# Side-chain replacements in a minibinder against endonuclease MutS2

The binder covers a largely helical surface of endonuclease MutS2 from Eubacteriales, where many lysines and arginines lie among a few aromatic and aliphatic side chains. The binder itself is a helical miniprotein of 90 residues.

Target sequence: MTDLERVDALKVVTSVIARCERTQPKFVTGTSQHTLLKNRIQAMKIAQDLLAGHGAGRYPLQDLSAALEPLSSIIRKCEKARSKYEPGSGQYGRFQGIIRAMELSRTMIENELRRRSL

Starting binder sequence: PSEEEDDRNEQRAMKEAVRKVAKEAGGEKELLKKVVKKVIELISDTALDVGLPKKKIEEMAKRIEKEGKTADELRKVAEKIIDEVFEFAK

All structures and binding outcomes here come from prediction, and none has been measured. Each candidate is built on the running best, initially the starting binder, and compared with it. Replacements are always in the binder, and target residues are identified as such.

## Lys20Arg + Lys38Asp

Lys20Arg + Lys38Asp is predicted to stabilize the complex. On helix 1, Lys20 only grazes target Val28, whereas Arg20 rests against it and hydrogen-bonds to the backbone of target Lys26. On helix 2, position 38 stays in marginal contact with target Lys26, while nearby Glu41 gains packing and a salt bridge with target Arg22.

Arginine's reach may help, as may an acid in place of a lysine near a basic surface, but the contributions cannot be separated. Both replacements are carried forward.

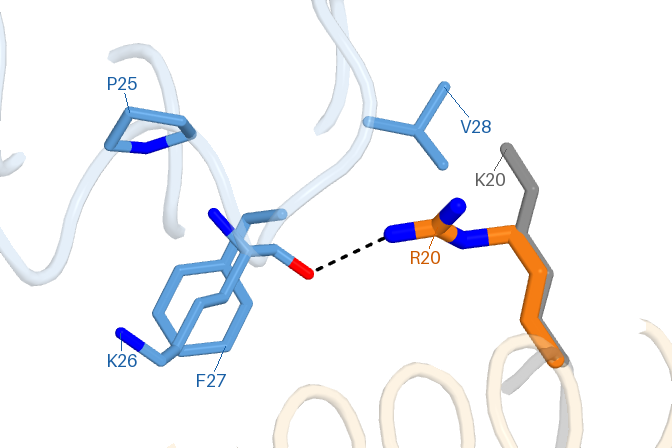
Lys20Arg beside target Lys26, Phe27 and Val28, with the old side chain in gray, the new one in orange and target residues in blue. Throughout, dashed lines are the polar contacts of just the one model drawn; the text goes by what most predictions agree on, which may be fewer bonds.

## Leu42Ala

Leu42Ala is strongly disfavored by the calculation. Leu42 on helix 2 nestles against target Lys26 and Phe27, while alanine hardly reaches the lysine and loses the ring. Glu3 gains contact with target Lys77, but the loss of nonpolar packing probably outweighs it. Leucine stays.

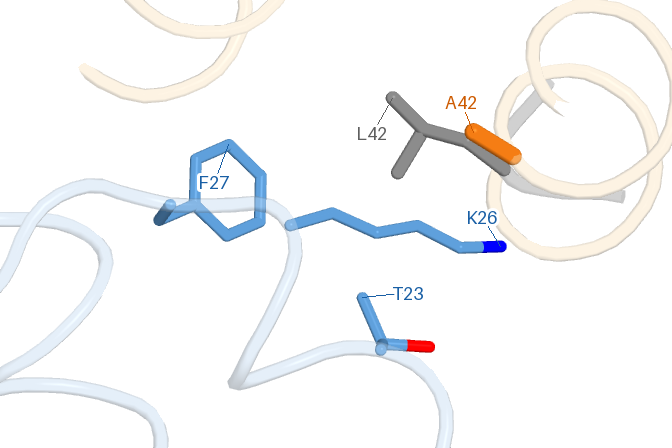
Leu42Ala with target Thr23, Lys26 and Phe27.

## Asp38Trp + Glu41Trp

The predicted effect of Asp38Trp + Glu41Trp is strongly negative. Both helix 2 tryptophans lie against target Lys26, and Trp41 also meets target Arg22, but the salt bridges from Glu41 to those residues disappear. Asp45 exchanges packing against target Arg19 for a hydrogen bond to target Thr23. Aromatic bulk seems a poor substitute for negative charge here, and the pair is dropped.

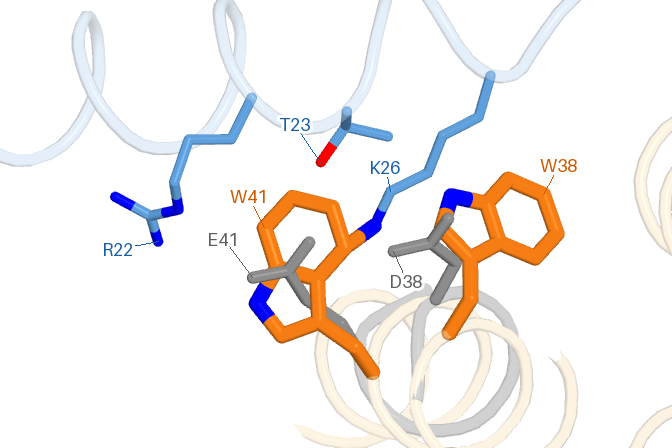
Asp38Trp + Glu41Trp with target Arg22, Thr23 and Lys26.

## Ala17Leu + Leu52Lys

Ala17Leu + Leu52Lys is predicted to diminish binding sharply. In the running best, Ala17 on helix 1 sits against target Phe27, and loop residue Leu52 skims target Tyr85 and Gln91. The candidate cannot be placed reliably, so its contacts are unknown. Leu17 might crowd the ring, or Lys52 might be repelled by the basic surface. Neither is kept.

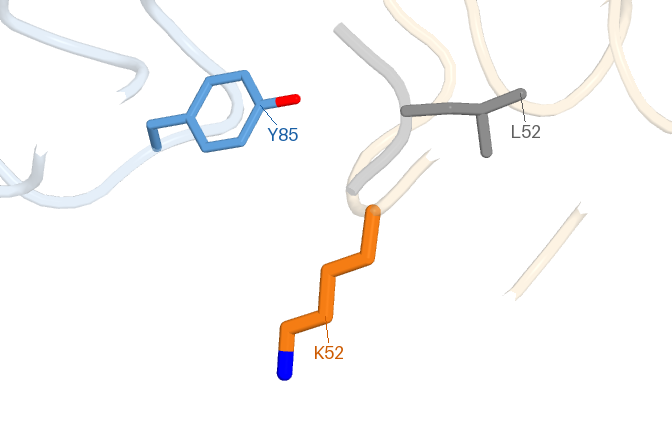
Leu52Lys near target Tyr85.

## Leu42Gln + Asp45Tyr

The calculation heavily disfavors Leu42Gln + Asp45Tyr. Beforehand, Leu42 contacts target Lys26 and Phe27, while Asp45, a turn further along helix 2, leans on target Arg19 and pairs with target Arg22. No dependable bound arrangement emerges afterward. A polar amide may serve poorly in leucine's place, though tyrosine could also contribute. The running best stands.

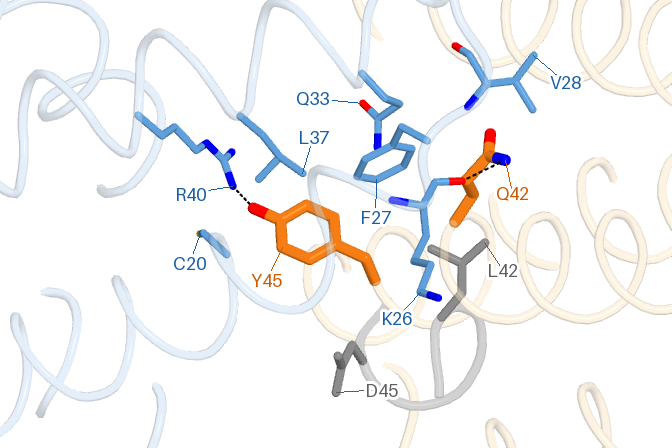
Leu42Gln + Asp45Tyr with target residues including Lys26, Phe27 and Gln33.

## Ala13Gly + Leu52Ile

Ala13Gly + Leu52Ile is predicted to be neutral. Ala13 on helix 1 fits against target Phe27 and Gln33, and glycine keeps only a faint contact with the ring. Ile52, like leucine, just brushes target Tyr85 and Gln91. The alanine methyl therefore appears dispensable, at least in this pairing. The candidate is not adopted.

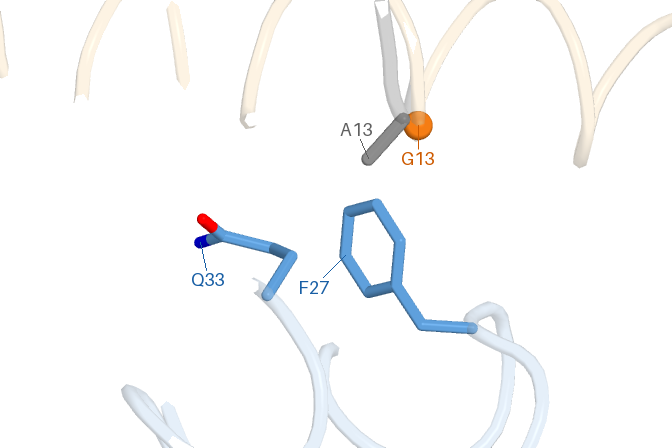
Ala13Gly with target Phe27 and Gln33.

## Glu3Asp

Glu3Asp is predicted to boost binding substantially. At the start of helix 1, either acid lies against target Arg76 and forms a salt bridge with it. Elsewhere, Asp6 gains contact with target Leu36, and Glu10 loses its salt bridge to target Lys77.

The shorter side chain may let the helix settle differently, but the contacts do not explain so large an effect. Asp3 joins the running best.

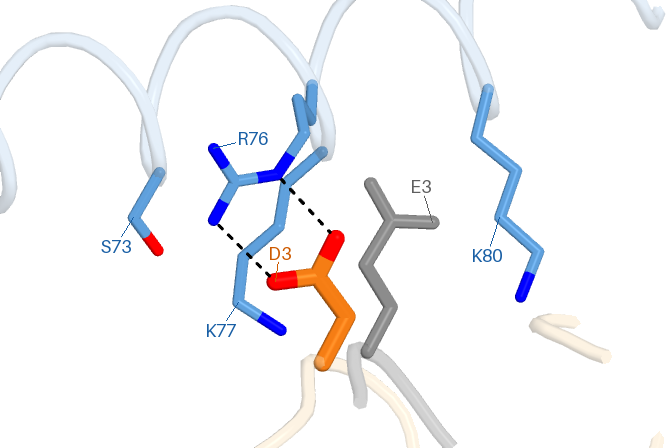
Glu3Asp with target Ser73, Arg76, Lys77 and Lys80.

## Glu10Phe + Ala89Leu

Glu10Phe + Ala89Leu is predicted to be highly deleterious. Glu10 on helix 1 ordinarily rests against target Gln33, and Ala89 on helix 4 makes a backbone hydrogen bond to target Lys80. The candidate's position on the target is too uncertain to assign contacts. Larger hydrophobic groups may fit badly at either polar site, and both are set aside.

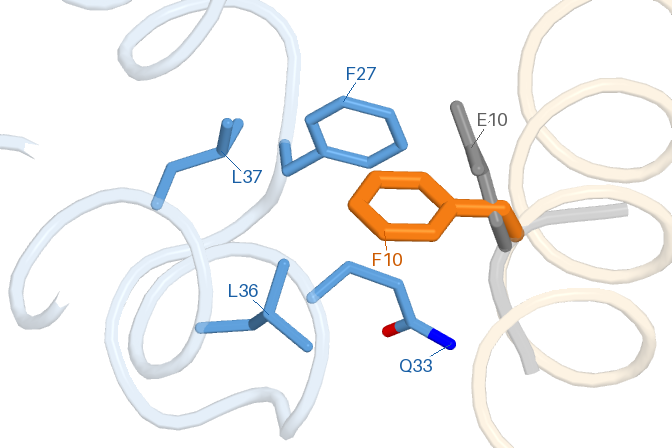
Glu10Phe with target Phe27, Gln33, Leu36 and Leu37.

## Asp45Trp + Ala89Trp

For Asp45Trp + Ala89Trp, the predicted effect is large and negative. Trp45 contacts target Arg19 and Thr23 but gives up the salt bridge to target Arg22. Trp89 keeps the backbone hydrogen bond and spreads over target Lys77, Lys80 and Ala81, while Glu10 regains its bridge to target Lys77. The added contacts do not account for the result, although accommodating either large ring may be costly. Neither is retained.

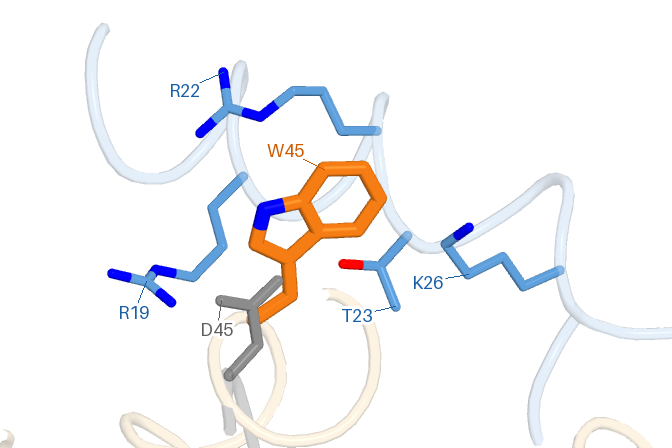
Asp45Trp with target Arg19, Arg22, Thr23 and Lys26.

## Asp45Gln

Asp45Gln is neither favored nor disfavored by the calculation. Glutamine lies against target Arg19, and target Arg22 loses its salt bridges with both position 45 and Glu41. Charge at 45 thus seems optional, which suggests that the candidates with tyrosine or tryptophan here suffer from bulk or from their other replacement. Asp45 remains.

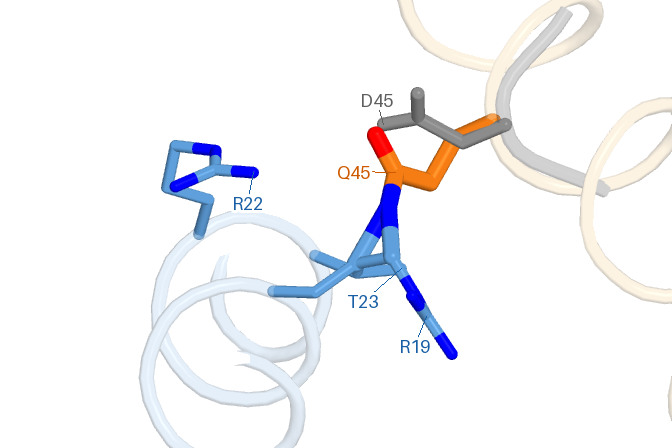
Asp45Gln with target Arg19, Arg22 and Thr23.

## Asp3Trp + Gly51Tyr

Asp3Trp + Gly51Tyr is predicted to destabilize the complex severely. Asp3 pairs with target Arg76 in the running best, and loop residue Gly51 makes a backbone hydrogen bond to target Tyr85. No trustworthy placement is found for the candidate. Tryptophan cannot form the salt bridge, and tyrosine may restrict a loop shape that glycine allows. The pair is discarded.

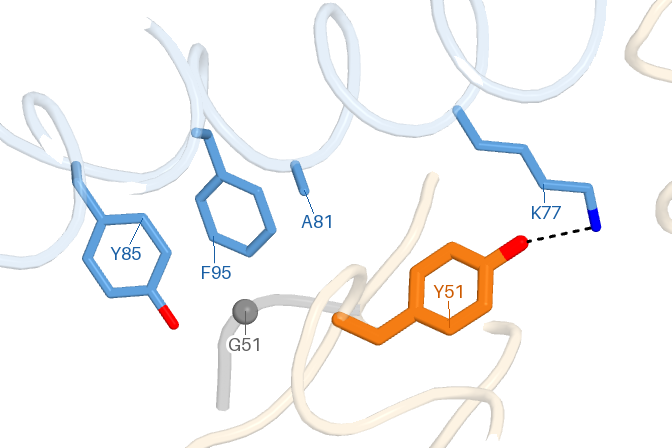
Gly51Tyr with target Lys77, Ala81, Tyr85 and Phe95.

## Leu42Ala in the Asp3 background

With Asp3 present, Leu42Ala is again predicted to diminish binding greatly. Leucine's packing against target Lys26 and Phe27 gives way this time to a complex with no well-defined arrangement. The same single replacement is now costly in two backgrounds, which supports reading Leu42 as a hydrophobic anchor. It stays in place.

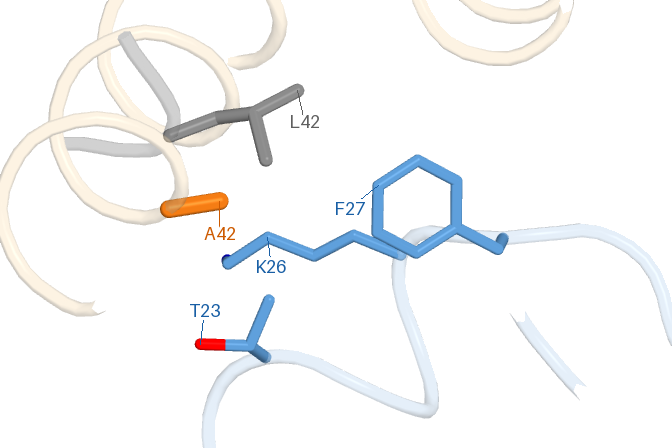
Leu42Ala beside target Thr23, Lys26 and Phe27.

## Leu48Tyr + Lys90Ile

The predicted effect of Leu48Tyr + Lys90Ile is negligible. On helix 2, Tyr48 keeps leucine's backbone hydrogen bond to target Arg94, adds a side-chain hydrogen bond there, and lies against target Arg19 and Arg94. Terminal Lys90 lightly contacts target Lys80 and Lys84, and isoleucine only the former. Arg20 gains packing with target Val28 as Asp6 loses it with target Leu36. Gains and losses may cancel, and the running best is unchanged.

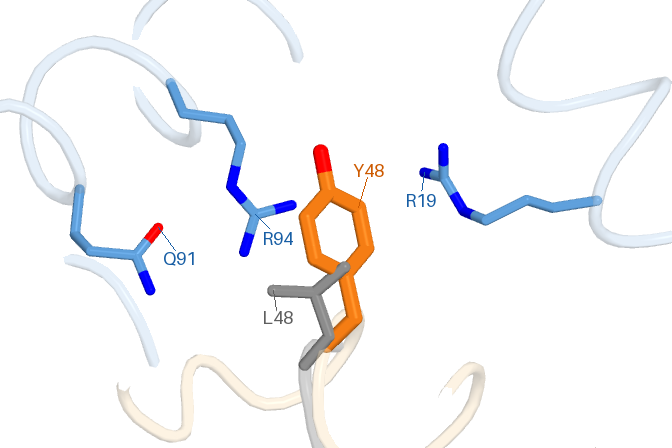
Leu48Tyr with target Arg19, Gln91 and Arg94.

## Glu41Ile + Leu42Lys

Glu41Ile + Leu42Lys is disfavored by the calculation by a wide margin. Glu41 normally bridges target Arg22 and Lys26, next to the contact of Leu42 with target Lys26 and Phe27. The new contacts cannot be determined with confidence. Removing an acid and making the leucine site positive plausibly harms both charge matching and packing. Neither replacement goes forward.

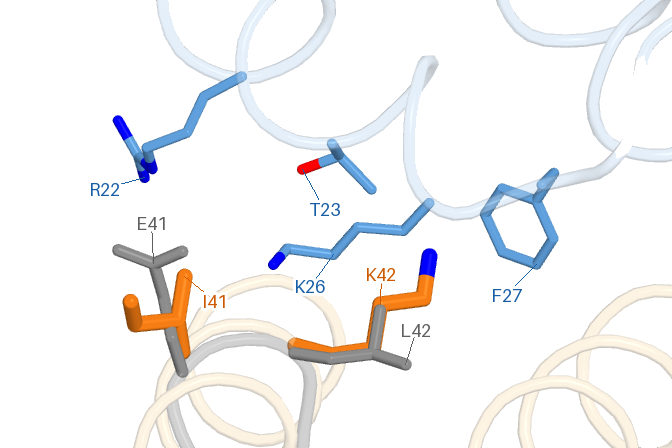
Glu41Ile + Leu42Lys with target Arg22, Thr23, Lys26 and Phe27.

## Leu52Pro + Lys90Glu

Leu52Pro + Lys90Glu is predicted to be very deleterious. The original contacts are slight, Leu52 with target Tyr85 and Gln91 and Lys90 with target Lys80 and Lys84, and the candidate has no reliable bound model, so contacts explain little. Glutamate would seem suited to nearby lysines, making loop distortion by proline a plausible but untested cause. Both are left out.

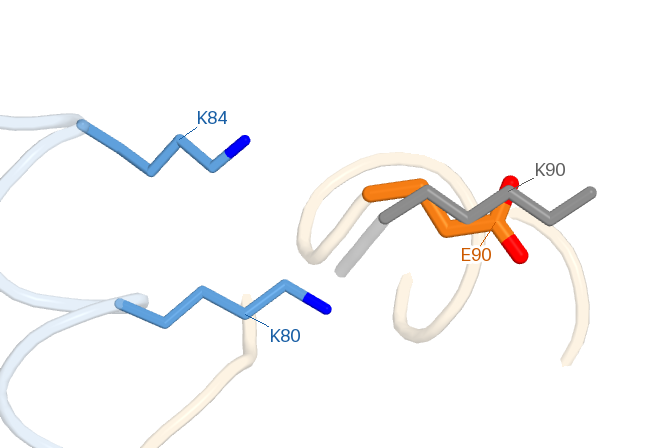
Lys90Glu with target Lys80 and Lys84.

## Asp6Glu + Leu48Ser

Asp6Glu + Leu48Ser is predicted to be beneficial. On helix 1, Glu6 keeps aspartate's contact with target Leu36 and adds a hydrogen bond to target Ser73 and a salt bridge to target Lys77. Ser48 preserves the backbone hydrogen bond to target Arg94 and adds another through its side chain. Asp45 also gains a salt bridge with target Arg19.

The longer acid and the small hydroxyl both appear to suit their polar partners, though neither is tested alone. Both enter the running best.

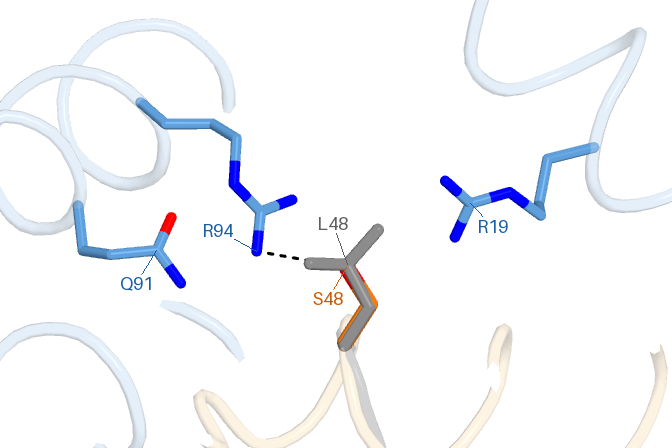
Leu48Ser with target Arg19, Gln91 and Arg94.

## Asp7Gln + Glu10His

Asp7Gln + Glu10His leaves predicted binding about the same. On helix 1, the salt bridge from Asp7 to target Lys77 gives way to a glancing contact between Gln7 and target Lys80. His10 rests against target Gln33 as glutamate does, and Asp45 gains a backbone hydrogen bond to target Arg19. Glu6 may already satisfy target Lys77, softening the loss. The pair is not carried forward.

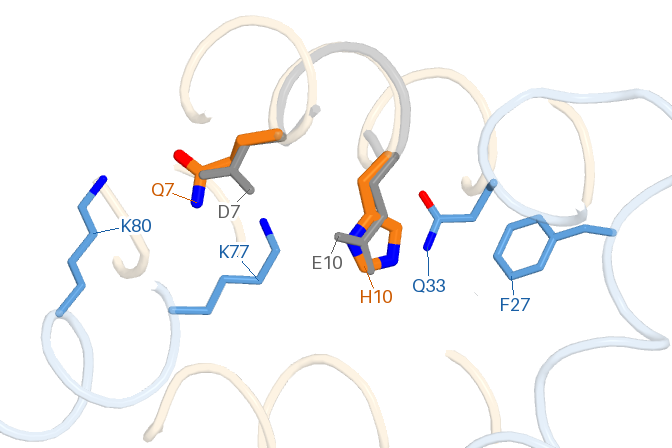
Asp7Gln + Glu10His with target Phe27, Gln33, Lys77 and Lys80.

## The resulting design

The overall best design carries Glu3Asp + Asp6Glu + Lys20Arg + Lys38Asp + Leu48Ser. The calculation strongly favors it over the starting binder, and its interface is predicted with confidence.

Final binder sequence: PSDEEEDRNEQRAMKEAVRRVAKEAGGEKELLKKVVKDVIELISDTASDVGLPKKKIEEMAKRIEKEGKTADELRKVAEKIIDEVFEFAK

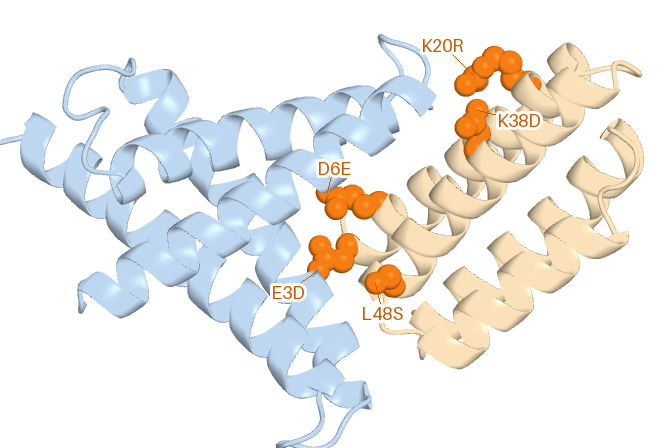
The whole final complex, with the target in pale blue, the binder in pale orange and the side chains that differ from the start as orange spheres.

## What this target wants from a binder

The predictions favor a compact nonpolar contact flanked by acidic and polar side chains. Leu42, against target Lys26 and Phe27, is the clearest requirement. Ala13 and Met14 also meet that ring, although glycine at 13 is tolerated in the pairing tried.

Along helix 1, the favored design places the short acid Asp3 at target Arg76, the longer Glu6 at target Ser73 and Lys77, and Arg20 at the backbone of target Lys26. Of these preferences, only that for Asp3 is isolated by a single replacement. Along helix 2, Glu41, Asp45 and Asp49 face the basic cluster of target Arg19, Arg22 and Lys26, and Ser48 hydrogen-bonds to target Arg94. Not every salt bridge appears necessary, since candidates with glutamine at 7 or 45 are predicted to be neutral. Backbone hydrogen bonds complete the modelled interface, from Gly51 to target Tyr85 and from binder residues 88 to 90 to target Lys80 and Lys84.

The predictions argue against shrinking Leu42 and, on the evidence of paired replacements, against making it polar or charged. Pairs also counsel caution with aromatic residues in place of interface acids, larger side chains at 17, 51 or 89, and proline or lysine at 52. On this surface, the predictions favor well-placed charges and hydrogen bonds around an intact leucine contact over extra hydrophobic bulk.